Engineer: The starting design is a nanobody against a DUF4431 domain-containing protein from Sutterellaceae.

Target: MYRWLLAGLLGLTFTLSASAATYRYGTPVSVTGTLGSRQGVDCCNMGKEEVVEFPAIILDHPINTIPADRQDEEGPVNGVLIMQLVMGNDSQWKFYKNNQGHRARLTCSMFVAQTGHHLTQVLCNVDSMKKASPKDTFR

Starting nanobody: EVQLVESGGGLVQAGGSLRLSCAASGSISSIKEIGWYRQAPGKQRVVVASIASDGSIDYSNSVKGRFTISRDNAKNTVYLQMNSLKPEDTAVYYCWLYLSPSRFYWGQGTQVTVSS

Folding the sequences together gives this model.
Amino acid sequence: MYRWLLAGLLGLTFTLSASAATYRYGTPVSVTGTLGSRQGVDCCNMGKEEVVEFPAIILDHPINTIPADRQDEEGPVNGVLIMQLVMGNDSQWKFYKNNQGHRARLTCSMFVAQTGHHLTQVLCNVDSMKKASPKDTFR
Amino acid sequence: EVQLVESGGGLVQAGGSLRLSCAASGSISSIKEIGWYRQAPGKQRVVVASIASDGSIDYSNSVKGRFTISRDNAKNTVYLQMNSLKPEDTAVYYCWLYLSPSRFYWGQGTQVTVSS
Repeated sequence: MYRWLLAGLLGLTFTLSASAATYRYGTPVSVTGTLGSRQGVDCCNMGKEEVVEFPAIILDHPINTIPADRQDEEGPVNGVLIMQLVMGNDSQWKFYKNNQGHRARLTCSMFVAQTGHHLTQVLCNVDSMKKASPKDTFR
Repeated sequence: EVQLVESGGGLVQAGGSLRLSCAASGSISSIKEIGWYRQAPGKQRVVVASIASDGSIDYSNSVKGRFTISRDNAKNTVYLQMNSLKPEDTAVYYCWLYLSPSRFYWGQGTQVTVSS
């Protein structure tokens, strides 16, 4: 007495998932992703919430962020995919507006949300922006 | 075209005082919020003090009672009076400006160093 066990034991192709990169807050780091606006709730002007569009980078792959020291007031955040952008000048705003929907490489000094004007858990304080090249694809 | 220029940083002994100024210029129609952040070496940029368009003021707990934020609307200038300075207050201090949804501006920063 025998049964055809279709052991569909496909050799488990373990795709080596690259571990998400981990970055410390406050240190300039390079990230790649697609520039684009998102909607969020901005709080508060005169006690009122407002639905707004905010500038963002949508990362090619999620990242993790950790504090620089063991004080956890700026606790770690795992799986950061979207960061609100804080521009330093009008030139960076012009670059952002001209490149929405396109991949870019940014140098960010990251920080956690601290006010109702911070619409993602982690924000990118933009040090520099440029168009991504094919070489900038996440590996 | 908005510009923020900080001034008033420097080296001071613990227990001393400094007054920071931030002059905002350019195409400024209405400021929703203006304030100060600081960044110590190897740490993230953190809020210090802010003043909203309705006049409400917030301070971080680490500076309450020691720092005073004020604003001169006629000059588009914000000030940070820093008293009883501690070595832990050593950082680059950034003026920050919120004009409208999605428009944030930072100044270039001014260094404050508090020696023990």

How does it sit?

Analyst: All structures and binding effects here are computed predictions, not measurements. Numbering runs sequentially along each chain, without an antibody scheme. In CDR3, Y98 hydrogen-bonds to target D42, F104 rests on target V86 and H117, and R103 and Y105 lie against target W93. CDR2 meets target N45 and M46. The framework contributes too, with Q44 and W106 against target F111.

Engineer: What happens with D54V in CDR2 and R103S in CDR3?

Analyst: Predicted affinity decreases sharply. D54 lies against target M46 and R103 against target W93, but the variant has no reliable placement, so neither mutation can be singled out.

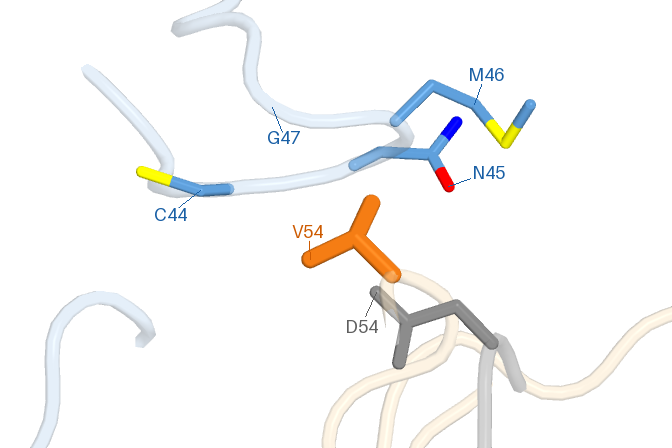
D54V near target N45 and M46, with the old side chain gray, the new one orange and target residues blue. Each close-up shows one of several predicted models, with close polar atoms joined by dashes; the description keeps to bonds found in a majority of the models.

Engineer: And F104L with Y105R, in CDR3?

Analyst: The pair is predicted to destabilize the complex greatly. It removes the ring on target V86 and H117 and the tyrosine that hydrogen-bonds to target D90. No dependable arrangement emerges to show what replaces them.

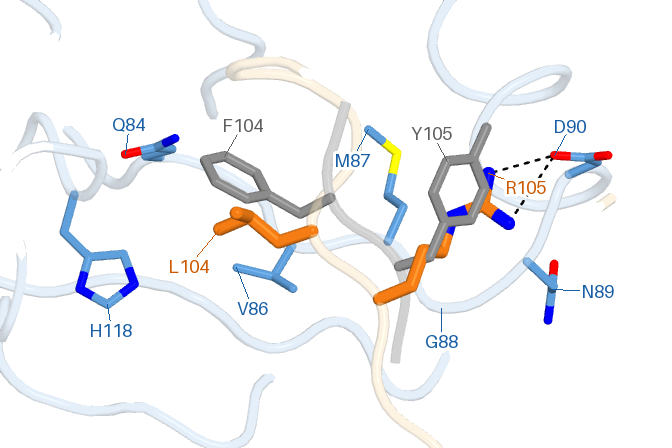
F104L and Y105R near target V86, N89 and D90.

Engineer: What about S56G in CDR2 with P101S in CDR3?

Analyst: They are expected to enhance affinity greatly, and this variant becomes the template. Position 56 has no lasting contact either way, and S101 gives up proline's contact with target V52. Elsewhere, binder K32, E33 and R45 gain packing on target N45, H117 and F111, respectively. Freer loops may settle better, though either mutation could be responsible.

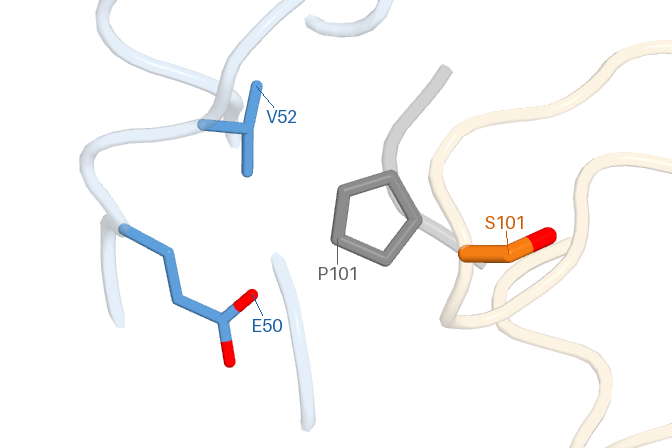
P101S near target E50 and V52.

Engineer: How do F104S and Y105F fare?

Analyst: Predicted affinity decreases steeply. S104 only grazes target V86 and M87, while F105 lacks the hydroxyl that bonds to target D90. The nanobody shifts, perhaps because two neighboring anchors weaken together.

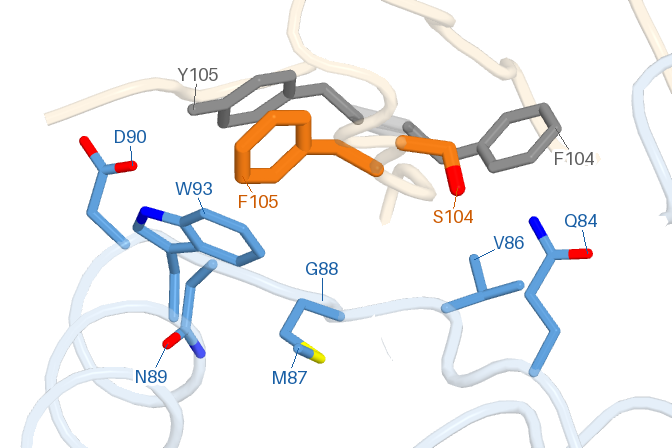
F104S and Y105F near target V86, D90 and W93.

Engineer: Suppose CDR3 takes S102T, R103H and Y105R.

Analyst: That is expected to reduce affinity. T102 adds contacts with target E53 and F54, and H103 stays on target W93. R105 forms a salt bridge with target D90 but loses tyrosine's packing, and binder R45 leaves target F111 and N125. The new contacts apparently cannot offset the losses.

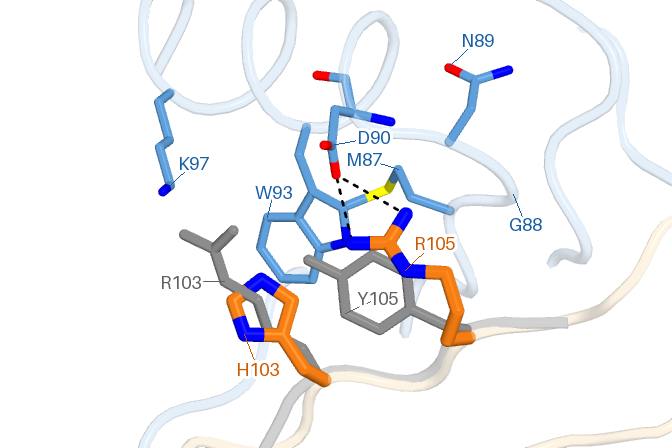
Y105R and R103H near target D90, W93 and K97.

Engineer: What does F104T do alone?

Analyst: It is predicted to stabilize the complex and joins the template. The ring's packing on target V86, H117 and H118 gives way to a hydrogen bond with the backbone of target M87, while T104's own backbone bonds to target W93. Threonine's short, hydroxyl-bearing side chain seems to suit this polar backbone edge.

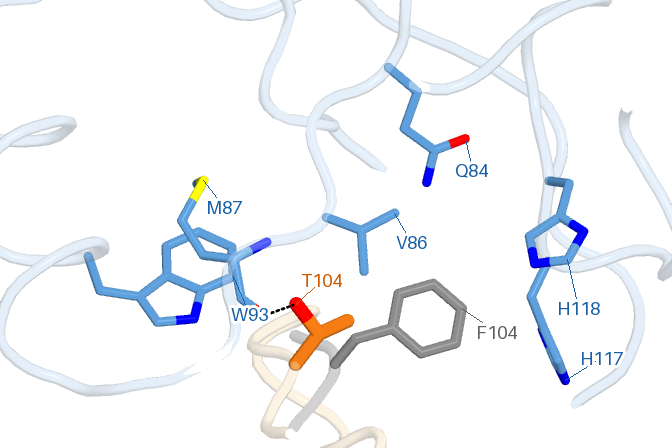
F104T near target V86, M87 and W93.

Engineer: And S102V, in the same loop?

Analyst: Predicted affinity decreases substantially. Serine only brushes the target, whereas valine presses on target V52 and F54. However, binder W96 leaves target V86, and binder R103 loses its salt bridge to target D90. The added packing may pull the loop out of position.

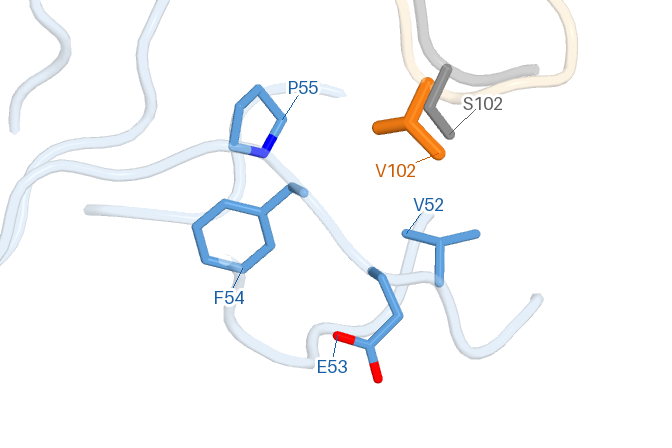
S102V near target V52 and F54.

Engineer: What if S102V comes with S30N in CDR1 and D58N in CDR2?

Analyst: The trio is expected to reduce affinity. Positions 30 and 58 make no stable contact before or after. V102 again sits on target V52, and binder W96 again loses target V86.

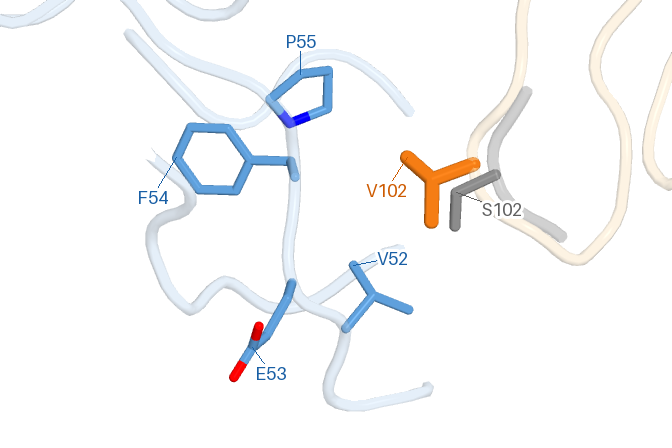
S102V beside target V52, E53 and F54.

Engineer: How about T104E?

Analyst: It is predicted to destabilize the complex markedly. Glutamate touches target V86 and hydrogen-bonds to target H118, but threonine's bonds to target M87 and W93 disappear. A longer, charged side chain seems a poor substitute.

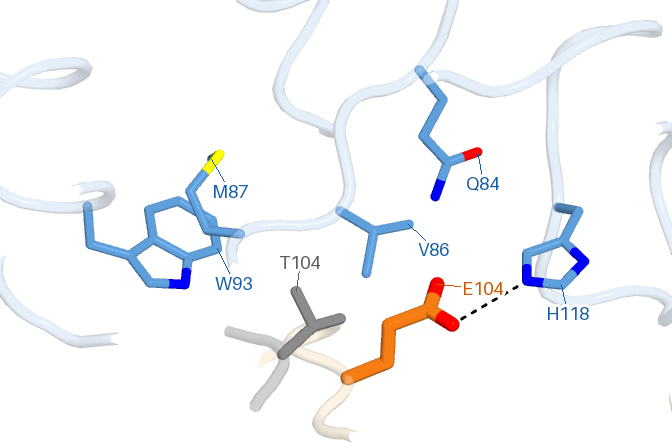
T104E near target V86, M87 and H118.

Engineer: What comes of Y98T in CDR3?

Analyst: Predicted affinity decreases drastically, and the docking becomes uncertain. Tyrosine hydrogen-bonds to target D42 and packs against target H117. Threonine keeps a hydroxyl but is probably too short for either job.

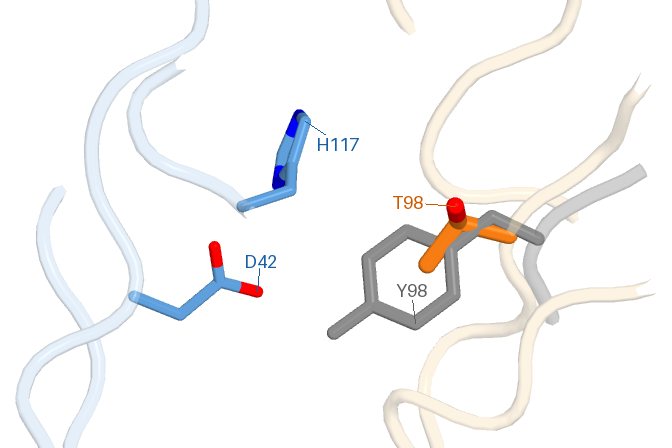
Y98T near target D42 and H117.

Engineer: Consider S53P and D54G in CDR2, plus S102W.

Analyst: These are expected to reduce affinity greatly. They remove the hydroxyl that bonds to target N45 and the side chain on target M46, and add bulk at 102. With no credible placement, the cause stays unresolved.

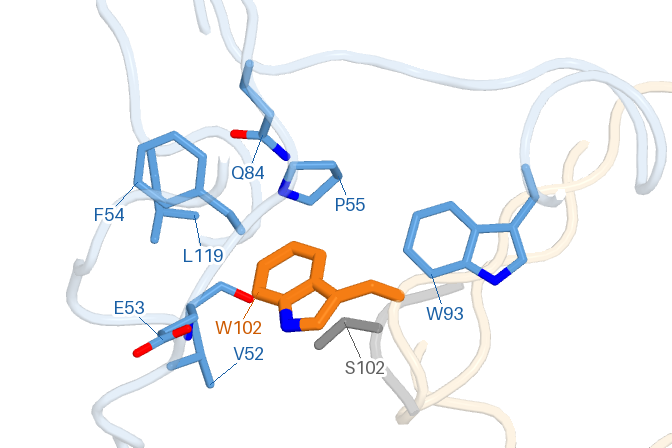
S102W near target V52, F54 and W93.

Engineer: And just S30N with S102V?

Analyst: Predicted affinity decreases sharply. N30 stays clear of the target and V102 meets target V52, while binder W96 and Y105 lose target V86 and G88. The loss is milder with D58N present, hinting at a benefit that no contact at 58 explains.

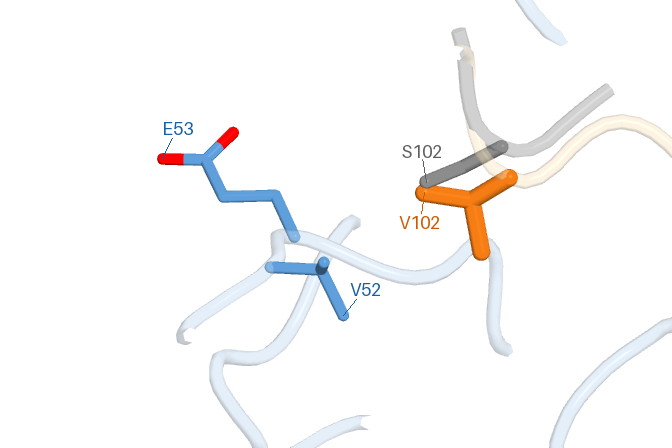
S102V beside target V52 and E53.

Engineer: What about S102F, R103G and Y105H?

Analyst: They are predicted to destabilize the complex severely. The template's R103 and Y105 both engage target D90 and W93, so replacing both while enlarging 102 may undermine that patch. The variant's own contacts cannot be placed reliably.

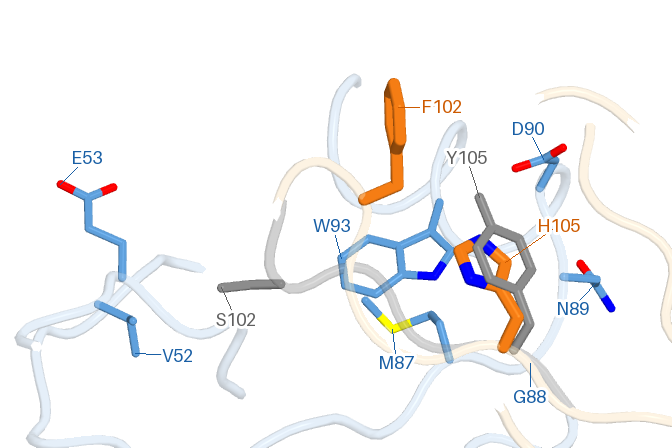
Y105H and S102F, overlaid on the template's pose, near target V52, D90 and W93.

Engineer: How does R103V with T104Y come out?

Analyst: It is expected to reduce affinity considerably. V103 still touches target W93 but cannot form the salt bridge to target D90. Y104 reaches target V86, H117 and H118, yet forfeits threonine's hydrogen bonds. Either loss could matter.

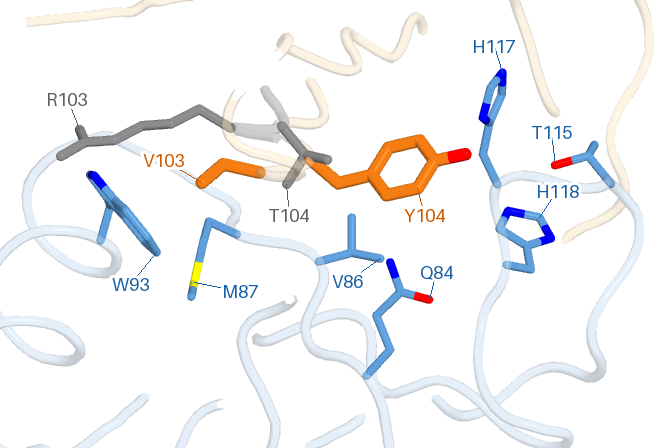
T104Y and R103V near target V86, W93 and H118.

Engineer: What of K32I, D58N and S100P, one in each CDR?

Analyst: Predicted affinity increases, and all three enter the template. I32 keeps the packing on target N45 but drops lysine's salt bridges to target D42 and E50. Positions 58 and 100 still make no lasting contact. Binder S102 and T104 gain packing on target F54 and V86, so proline may help shape CDR3, though its effect is not isolated.

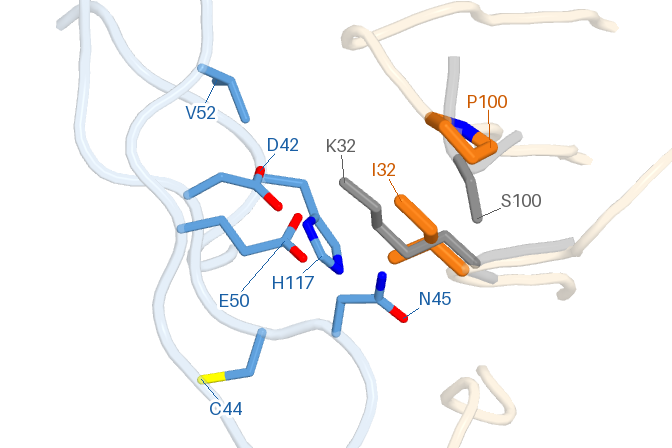
K32I and S100P near target D42, N45 and E50.

Engineer: And W96M, T104W and Y105E, all in CDR3?

Analyst: Predicted affinity is about unchanged, so the template stays. M96 loses target V86, and E105 puts a negative charge beside target D90. W104 trades threonine's hydrogen bonds for broad packing on target Q84, V86, H117 and H118, which may compensate.

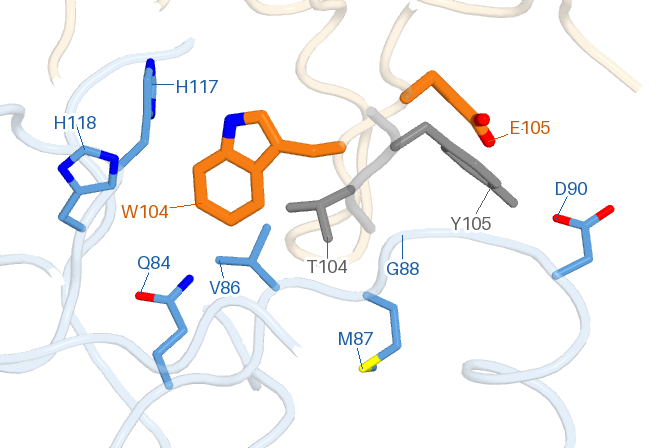
T104W and Y105E near target V86, D90 and H118.

Engineer: What happens with S102D and T104G?

Analyst: They are predicted to destabilize the complex strongly. D102 keeps target F54 and adds a hydrogen bond to target Q84, but approaches the like charge of target D42. G104 loses threonine's bonds and packing. Both repulsion and a looser loop are plausible causes.

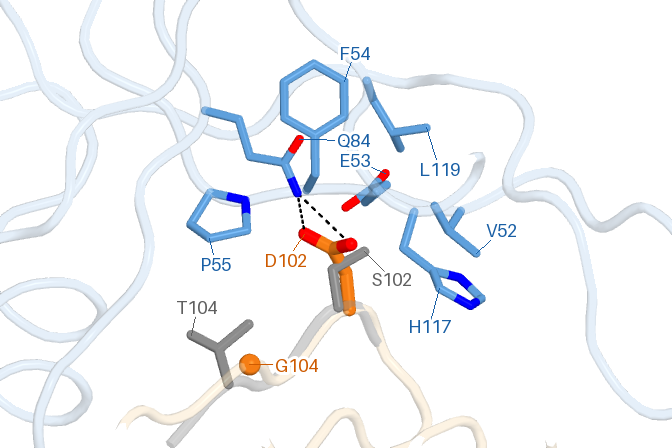
S102D and T104G near target F54, Q84 and H117.

Engineer: And I32T, D54H and T104S?

Analyst: This variant is expected to reduce affinity greatly. T32 and H54 retain the contacts with target N45 and M46, but S104 only skims target V86 and M87, and binder W106 loses its backbone bond to target G88. Threonine's methyl group may help seat the loop, though the other mutations could contribute.

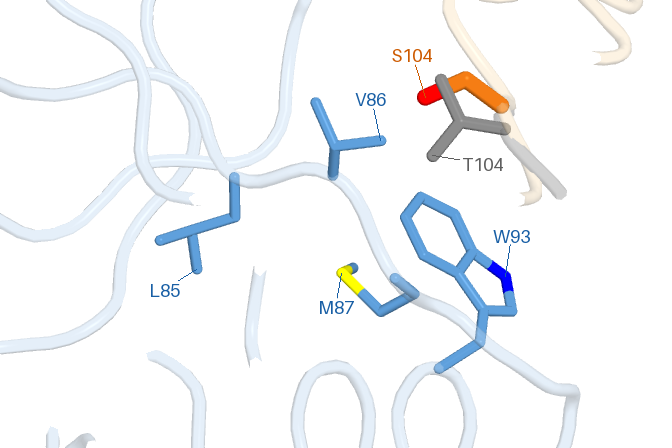
T104S near target V86, M87 and W93.

Engineer: Which design is best overall?

Analyst: The one carrying K32I, S56G, D58N, S100P, P101S and F104T. Its predicted affinity is far above the start's, and its interface is modelled with confidence.

Final nanobody: EVQLVESGGGLVQAGGSLRLSCAASGSISSIIEIGWYRQAPGKQRVVVASIASDGGINYSNSVKGRFTISRDNAKNTVYLQMNSLKPEDTAVYYCWLYLPSSRTYWGQGTQVTVSS

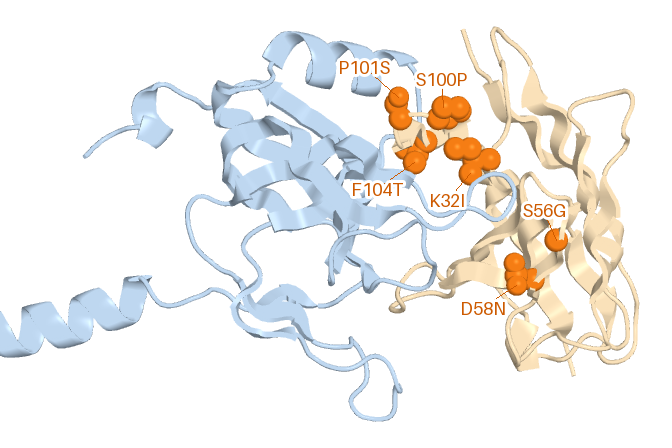
The final complex, with the target pale blue, the binder pale orange and side chains that differ from the start as orange spheres.

Engineer: So what does this target want from a binder?

Analyst: The predictions favor tyrosine at binder 98 to span target D42 and H117, and threonine at 104 to touch target V86 and bond to target M87 and W93. Tryptophan at 104 is tolerated in one combination. They also favor keeping R103 and Y105 on target D90 and W93, although neither is changed alone.

Around that core, the favored design keeps binder S53 and D54 on target N45 and M46, W96 and W106 on target V86, and framework residues 44 to 47 along target F111 to Q114. G56 with S101, and I32 with N58 and P100, are favored as groups.

The predictions argue against shortening Y98, putting glutamate at 104, or replacing the small serine at 102, where extra packing can cost contacts elsewhere in the loop.